The target was the Hpt domain-containing protein from Roseofilum.

Target sequence: MIPPDSISSCRAEISRNSPINRSPTSDYSDYSEPIDSYRVPDFAINLLDFQRLNSISRRNRRFQRRLLQKVLAMAHQDQHKLVTELDNQNWPVIEITAHRLKGSSANVGAIAVHQVATDLEAGAQAQNKRQCEDTLTLLKEKLVELDQFIGQHYHASRGNG

Starting binder sequence: QLSLDEKFFKVNKDVLKEMGVDEDDDDDDDDDDDIDKLIDAYFNTFRYAQKIAASGGSLSYSELRSIYLKALQ

Folding the sequences together gives this model.
Amino acid sequence: MIPPDSISSCRAEISRNSPINRSPTSDYSDYSEPIDSYRVPDFAINLLDFQRLNSISRRNRRFQRRLLQKVLAMAHQDQHKLVTELDNQNWPVIEITAHRLKGSSANVGAIAVHQVATDLEAGAQAQNKRQCEDTLTLLKEKLVELDQFIGQHYHASRGNG
Amino acid sequence: QLSLDEKFFKVNKDVLKEMGVDEDDDDDDDDDDDIDKLIDAYFNTFRYAQKIAASGGSLSYSELRSIYLKALQ
């Protein structure tokens, strides 16, 4: 009987990831599971740093919801202002606003917003109108995603607290 | 020695603990205004700390805590 040396531990980790997806033999149609669940298995990982969010909120879900709603409101206000300032090519205002958004989003672990704010700040520093336009469009998309996540993940006790 | 950011997070965590904000909060009918006040104090203190850091200054744990608690009123 020849024991394997060290390969077993690696195979155990790989097996843990595969079996559930590989045995949907109960005649699952493509509608047996919501498509959203399969298409966004890492959706929240790219949107939020949950380790940081849990740490700053002491895992309190109500604090997390209100904190993220505050960040979302501030980011929407900034996005609205930035569209106008970009049309006027007010580069210093765009840069300062992007820098502030970058700081606030990083603080709470809003990773997607932080990345967009970083790219926007860089675009403003380069006075690259096209980069800023594309980045503001992406910002709006990420804010929609964050808003949908908040509504789905953090149920208010009566629906809309 | 802790950075200003790390001191701020420690202050915030301590204040939330003292205010009873933890993961087993299940009754929130009268606390939305209190939570919003904590969040406003959080961001006001964070922005102040970032302004001080940008100027090359620093704040102690006790100074940050005092600013945070004062913002709560």

All structures and binding changes came from a model's predictions, and none was measured.

The first mutant carried Tyr42Arg, in the binder's second helix. The tyrosine lay against target Leu67 and Asn107 and hydrogen-bonded to the latter. The binder with Tyr42Arg was predicted to match the starting design, which remained the parent sequence, meaning the best so far and the basis for the next mutation. Arginine kept the hydrogen bond but not the packing, suggesting that the ring was dispensable.

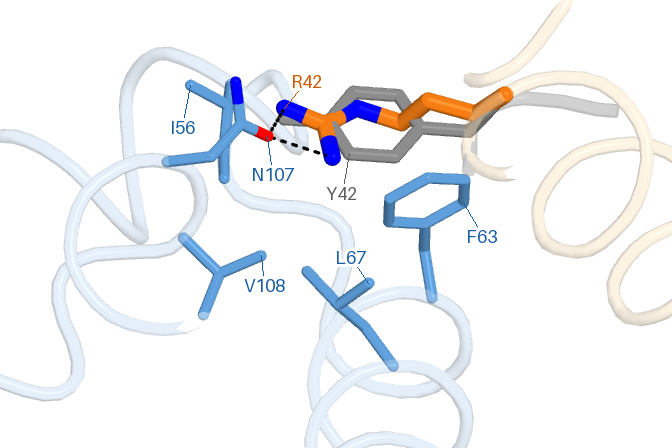
Tyr42Arg, with the old side chain in gray, the new one in orange, and target Ile56, Phe63, Leu67, Asn107 and Val108 in blue. In every panel, a dashed line is a polar contact in that particular model; a bond that most other predictions lack is treated as absent in the text.

Leu16Tyr altered a first-helix leucine that rested on target Ser57, Arg58 and Phe63. Compared with the parent sequence, its predicted binding was judged far worse. Tyrosine touched target Ile56 in place of Ser57, while binder Glu23 lost its salt bridge to target Arg59 and binder Tyr42 left target Leu67. The larger ring probably disturbed the surrounding fit.

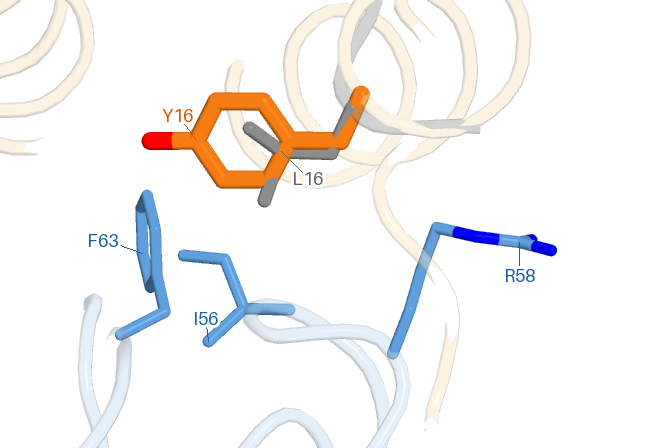
Leu16Tyr beside target Ile56, Arg58 and Phe63, with the old binder laid onto the new pose.

Leu38Phe replaced a second-helix residue that only grazed target Phe63. In summary, the prediction was a setback. The new ring did settle against Phe63, but binder Val21 lost its own contact with that residue. The extra bulk may have displaced existing packing instead of adding to it.

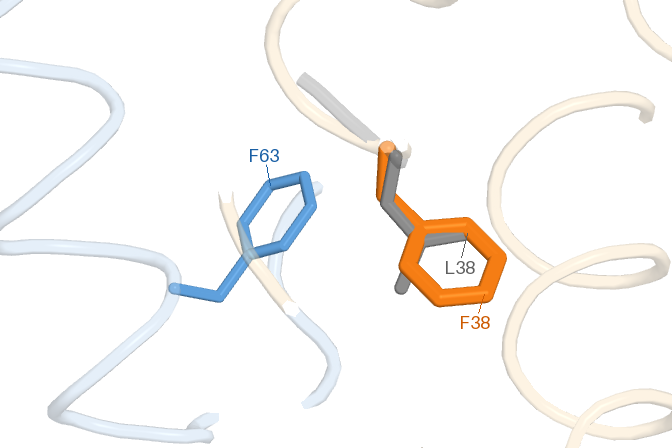
Leu38Phe with target Phe63.

Asp25Tyr fell in the acidic loop after the binder's first helix, where the aspartate hydrogen-bonded to target Asn60. This mutant outperformed the parent sequence in the model and took its place. Tyr25 bonded to Asn60 through its backbone, and binder Asp27 gained packing and a salt bridge with target Arg62. Removing one charge from a crowded run of aspartates may have let the loop settle more favorably.

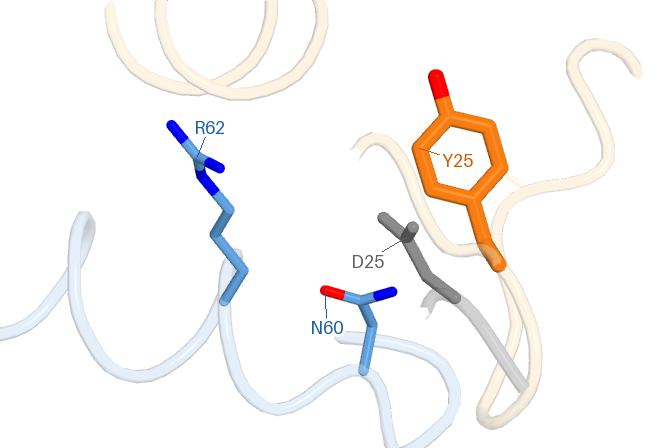
Asp25Tyr with target Asn60 and Arg62.

Glu23Thr changed a loop glutamate that made a backbone-to-backbone hydrogen bond with target Arg58 and lay along target Arg59, forming a salt bridge. The modelled interaction suffered greatly. Threonine held no stable contact, the binder shifted, and its Asp27 let go of target Arg62. A short side chain that branches next to the backbone probably could not support the same loop shape.

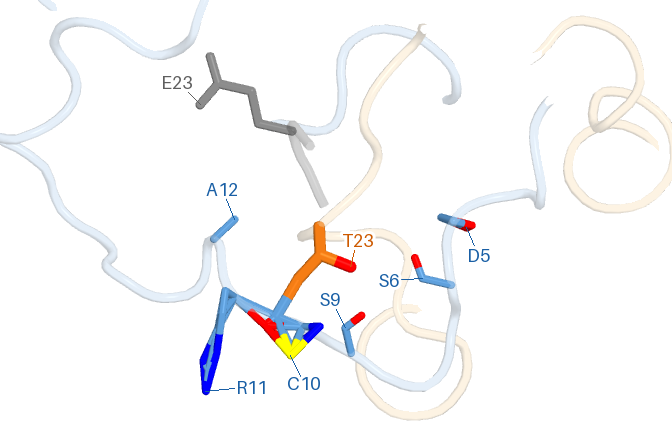
Glu23Thr with target Asp5, Ser6, Ser9, Cys10, Arg11 and Ala12, the old binder overlaid on the new pose.

Next door, Asp22Ser replaced a residue whose backbone hydrogen-bonded to target Asn60. This binder was predicted to underperform the parent sequence. The bond survived, but binder Asp27 no longer leaned on target Arg62, and binder Arg47 came up against the likewise positive target Arg100. The aspartate may have helped indirectly, through loop shape or overall charge.

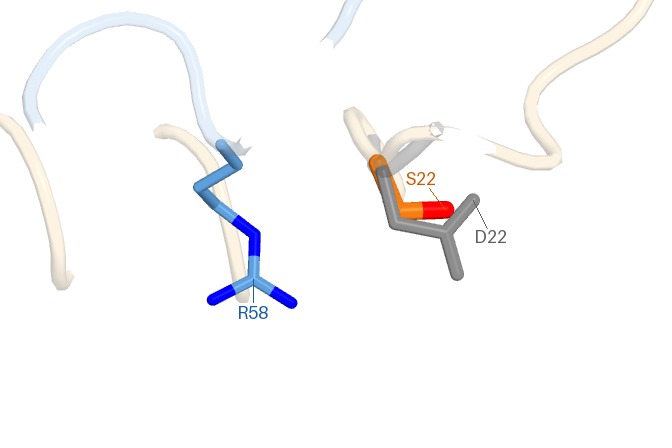
Asp22Ser with target Arg58.

Gln50Asn shortened a second-helix side chain that brushed target Arg100, Gly103 and Ser104. Its computed binding was judged equivalent, and the parent sequence was kept. Asparagine made no lasting contact, so the position appeared peripheral. Binder Asp27 also lost its packing and salt bridge with target Arg62, at no evident cost.

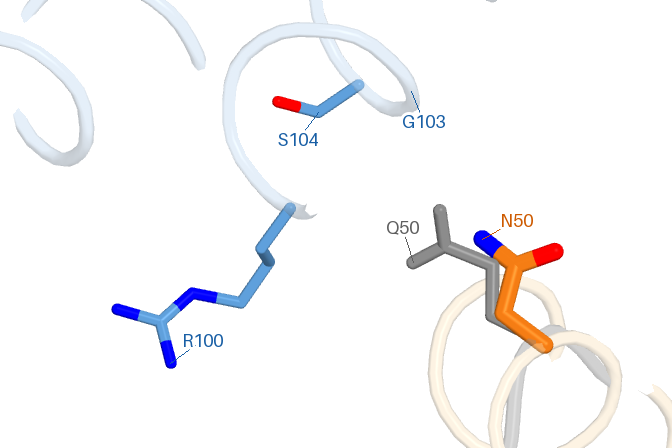
Gln50Asn with target Arg100, Gly103 and Ser104.

Phe9Glu put a charge in the first helix, where the phenylalanine sat against target Ile56. The prediction amounted to a neutral change, and the mutation was not carried forward. Glutamate formed a salt bridge with target Arg52, perhaps compensating for the lost hydrophobic contact. Binder Arg47 again approached target Arg100, so that pairing alone was unlikely to explain the earlier setbacks.

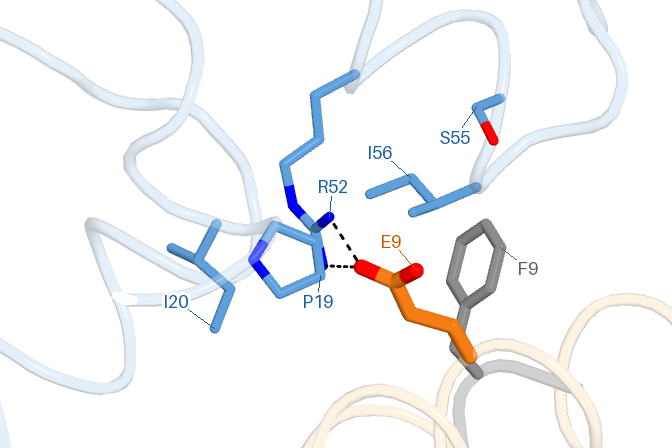
Phe9Glu with target Pro19, Ile20, Arg52, Ser55 and Ile56.

Asp27Tyr removed the loop aspartate that lay against target Arg62 and paired with its charge. In the model, the mutant ranked below the parent sequence. Tyrosine kept the packing without the salt bridge, and binder Tyr42 lost touch with target Leu67. An acid plausibly suited this arginine-rich surface better, but the same bridge had vanished harmlessly in the previous two mutants, so its loss was an incomplete explanation.

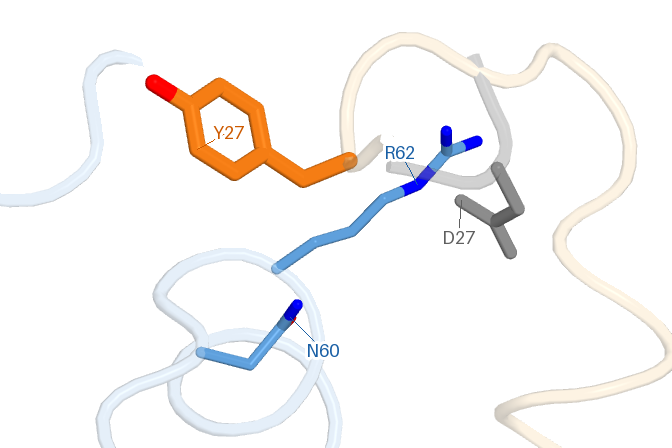
Asp27Tyr with target Asn60 and Arg62, the old binder overlaid on the new pose.

Leu16Ile exchanged the leucine lying on target Ser57, Arg58 and Phe63 for its isomer. The predicted interaction suffered. Isoleucine touched the same three residues, so the contacts did not explain the result. Since the two side chains differ in where they branch, the site may have been sensitive to shape as well as size.

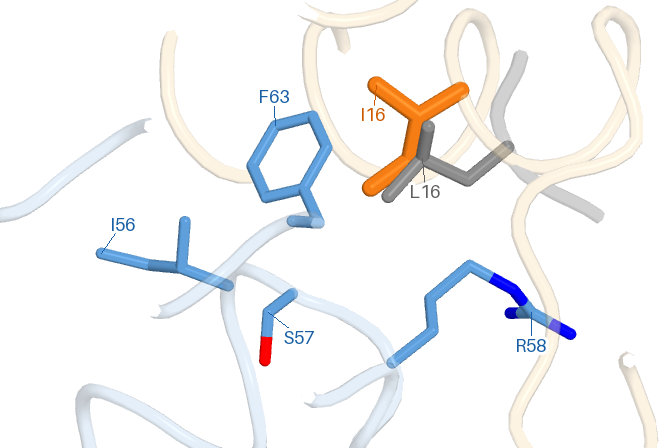
Leu16Ile with target Ile56, Ser57, Arg58 and Phe63, the old binder overlaid on the new pose.

Ile39Phe enlarged a second-helix residue nestled among target Phe63, Arg66, Leu67 and Lys70. The resulting binder was expected to bind less well than the parent sequence. Phenylalanine kept all four neighbors, but the pose shifted. Some contacts formed while others broke, including the salt bridge from binder Asp40 to target Lys70. The ring probably fitted only by moving the helix.

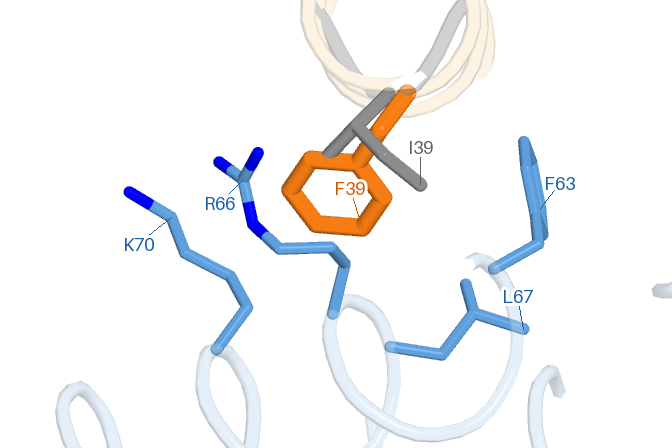
Ile39Phe with target Phe63, Arg66, Leu67 and Lys70, the old binder overlaid on the new pose.

Leu16Trp returned to the leucine that met target Ser57, Arg58 and Phe63. Set against the parent sequence, its modelled binding was judged much worse. Tryptophan gained target Ile56 but lost Arg58, and binder Asn12 gave up its hydrogen bond to the Ile56 backbone. Together, the three replacements suggested a site fitted to leucine, where different branching was costly and a bulky aromatic ring far more so.

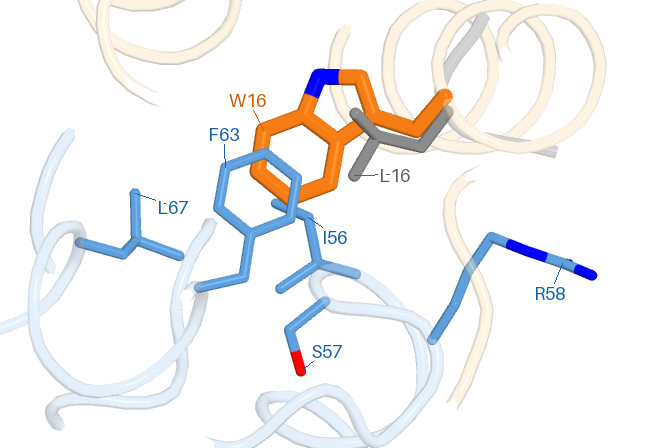
Leu16Trp with target Ile56, Ser57, Arg58, Phe63 and Leu67, the old binder overlaid on the new pose.

Lys17Ala trimmed a first-helix lysine that rested against target Arg58. The computed result was a setback. Alanine still touched Arg58, leaving no lost contact to blame. Lysine's long hydrocarbon stem may have offered more surface than a methyl group, even beside a residue of like charge.

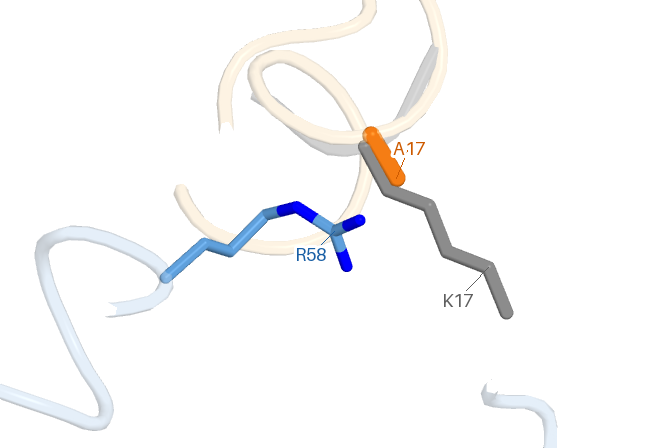
Lys17Ala with target Arg58, the old binder overlaid on the new pose.

Glu23Tyr revisited the glutamate that held target Arg58 by the backbone and target Arg59 by packing and charge. This mutant fell short of the parent sequence in the prediction. Tyrosine preserved the backbone bond and the packing, losing only the salt bridge. That pointed to a contribution from the charge itself, while the heavier penalty for threonine suggested that the other contacts mattered too.

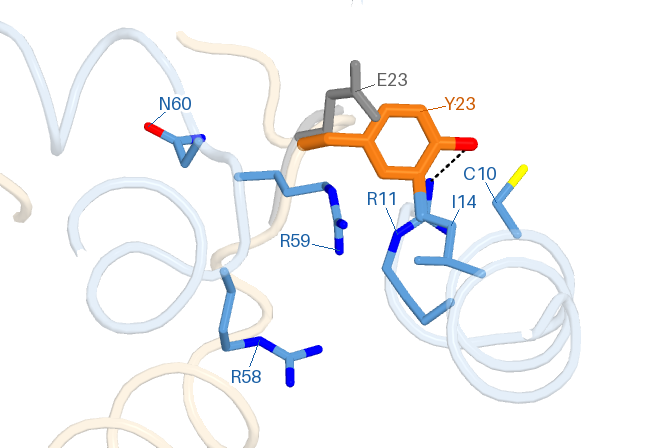
Glu23Tyr with target Cys10, Arg11, Ile14, Arg58, Arg59 and Asn60, the old binder overlaid on the new pose.

Lys13Gln changed a first-helix lysine that scarcely reached target Arg58. The predicted interaction benefited, and this mutant, which also carried Asp25Tyr, became the parent sequence. Glutamine hydrogen-bonded to the backbone of target Ser55 and Ile56. Its amide can donate to exposed carbonyl oxygens near the end of a helix, which likely explained the gain, although shedding a positive charge near target arginines may also have helped.

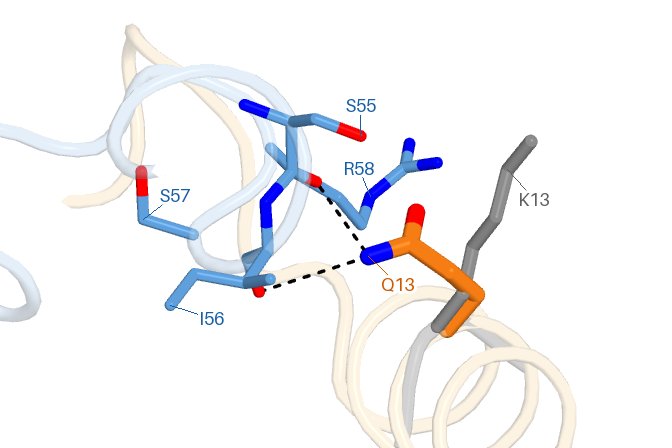
Lys13Gln with target Ser55, Ile56, Ser57 and Arg58.

Val21Ile added a carbon to a loop residue that touched target Asn60 and bonded through its backbone to target Arg58. The binder with Val21Ile matched the parent sequence in the model and was not retained. Both contacts persisted, as seemed reasonable for a side chain with the same branching and little extra bulk.

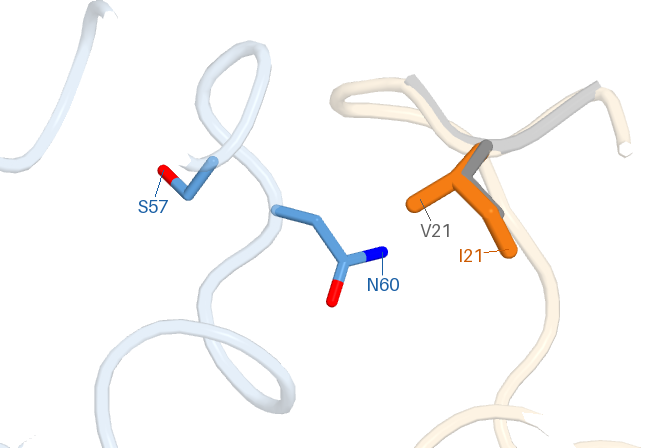
Val21Ile with target Ser57 and Asn60, the old binder overlaid on the new pose.

Tyr25Ser replaced the tyrosine introduced earlier, which by now only skimmed target Asn60. Its predicted binding was judged about equal, so the parent sequence kept tyrosine. Serine touched Asn60 just as lightly, and binder Asp27 lost its packing against target Arg62. The earlier gain may therefore have owed more to removing aspartate than to adding a ring.

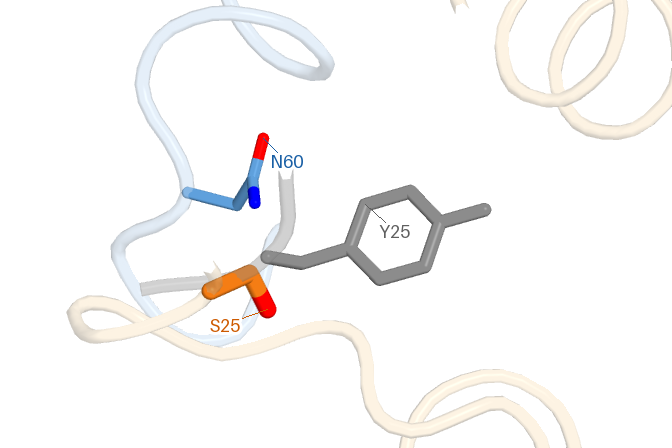
Tyr25Ser with target Asn60.

Asp36Leu exchanged a second-helix aspartate that formed a salt bridge with target Arg66. The change was computed to be neutral and was not adopted. Leucine lay against Arg66 instead. Arginine has a hydrocarbon stem as well as a charged tip, so packing may have substituted for charge pairing.

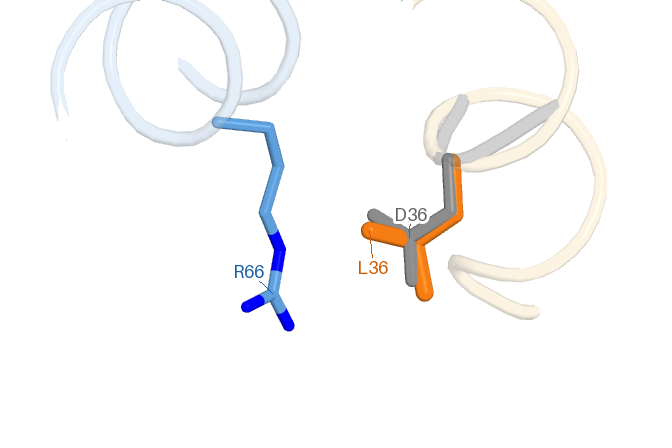
Asp36Leu with target Arg66, the old binder overlaid on the new pose.

The best design overall carried Lys13Gln and Asp25Tyr. It was predicted to bind better than the starting binder, and its interface was modelled with confidence.

Final binder sequence: QLSLDEKFFKVNQDVLKEMGVDEDYDDDDDDDDDIDKLIDAYFNTFRYAQKIAASGGSLSYSELRSIYLKALQ

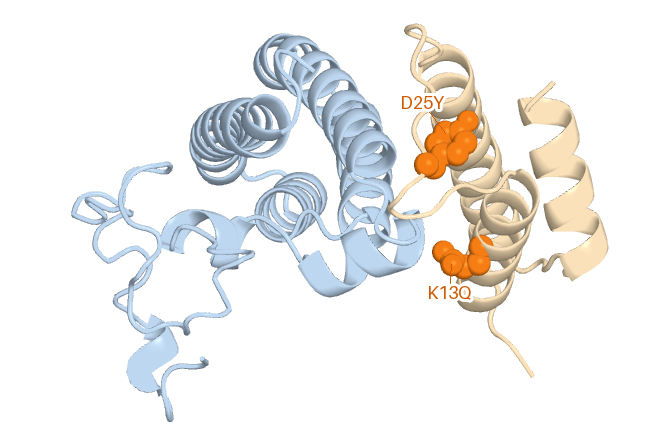
The final complex, with the target in pale blue, the binder in pale orange, and the side chains from Lys13Gln and Asp25Tyr as orange spheres.

Overall, the predictions favored a binder that combined closely fitted hydrophobic side chains around target Phe63 and Leu67 with acids facing the nearby arginines. On the binder, position 16 preferred leucine, position 17 lysine over alanine, and positions 38 and 39 their aliphatic residues over phenylalanine. Binder Ile35, Phe43 and Phe46 extended the packing, and Asp32 and Asp40 supplied salt bridges, although none of these was varied.

Among the binder's polar positions, the predictions favored glutamine at 13 to reach the target backbone, glutamate at 23 to pair with target Arg59, aspartates at 22 and 27, and an uncharged tyrosine or serine at 25. Positions 9, 21, 36, 42 and 50 each tolerated the one alternative tried. The changes to avoid were aromatic bulk at 16, 38 or 39 and loss of the acids at 22, 23 or 27, with the largest predicted penalties coming from rings at 16 and threonine at 23.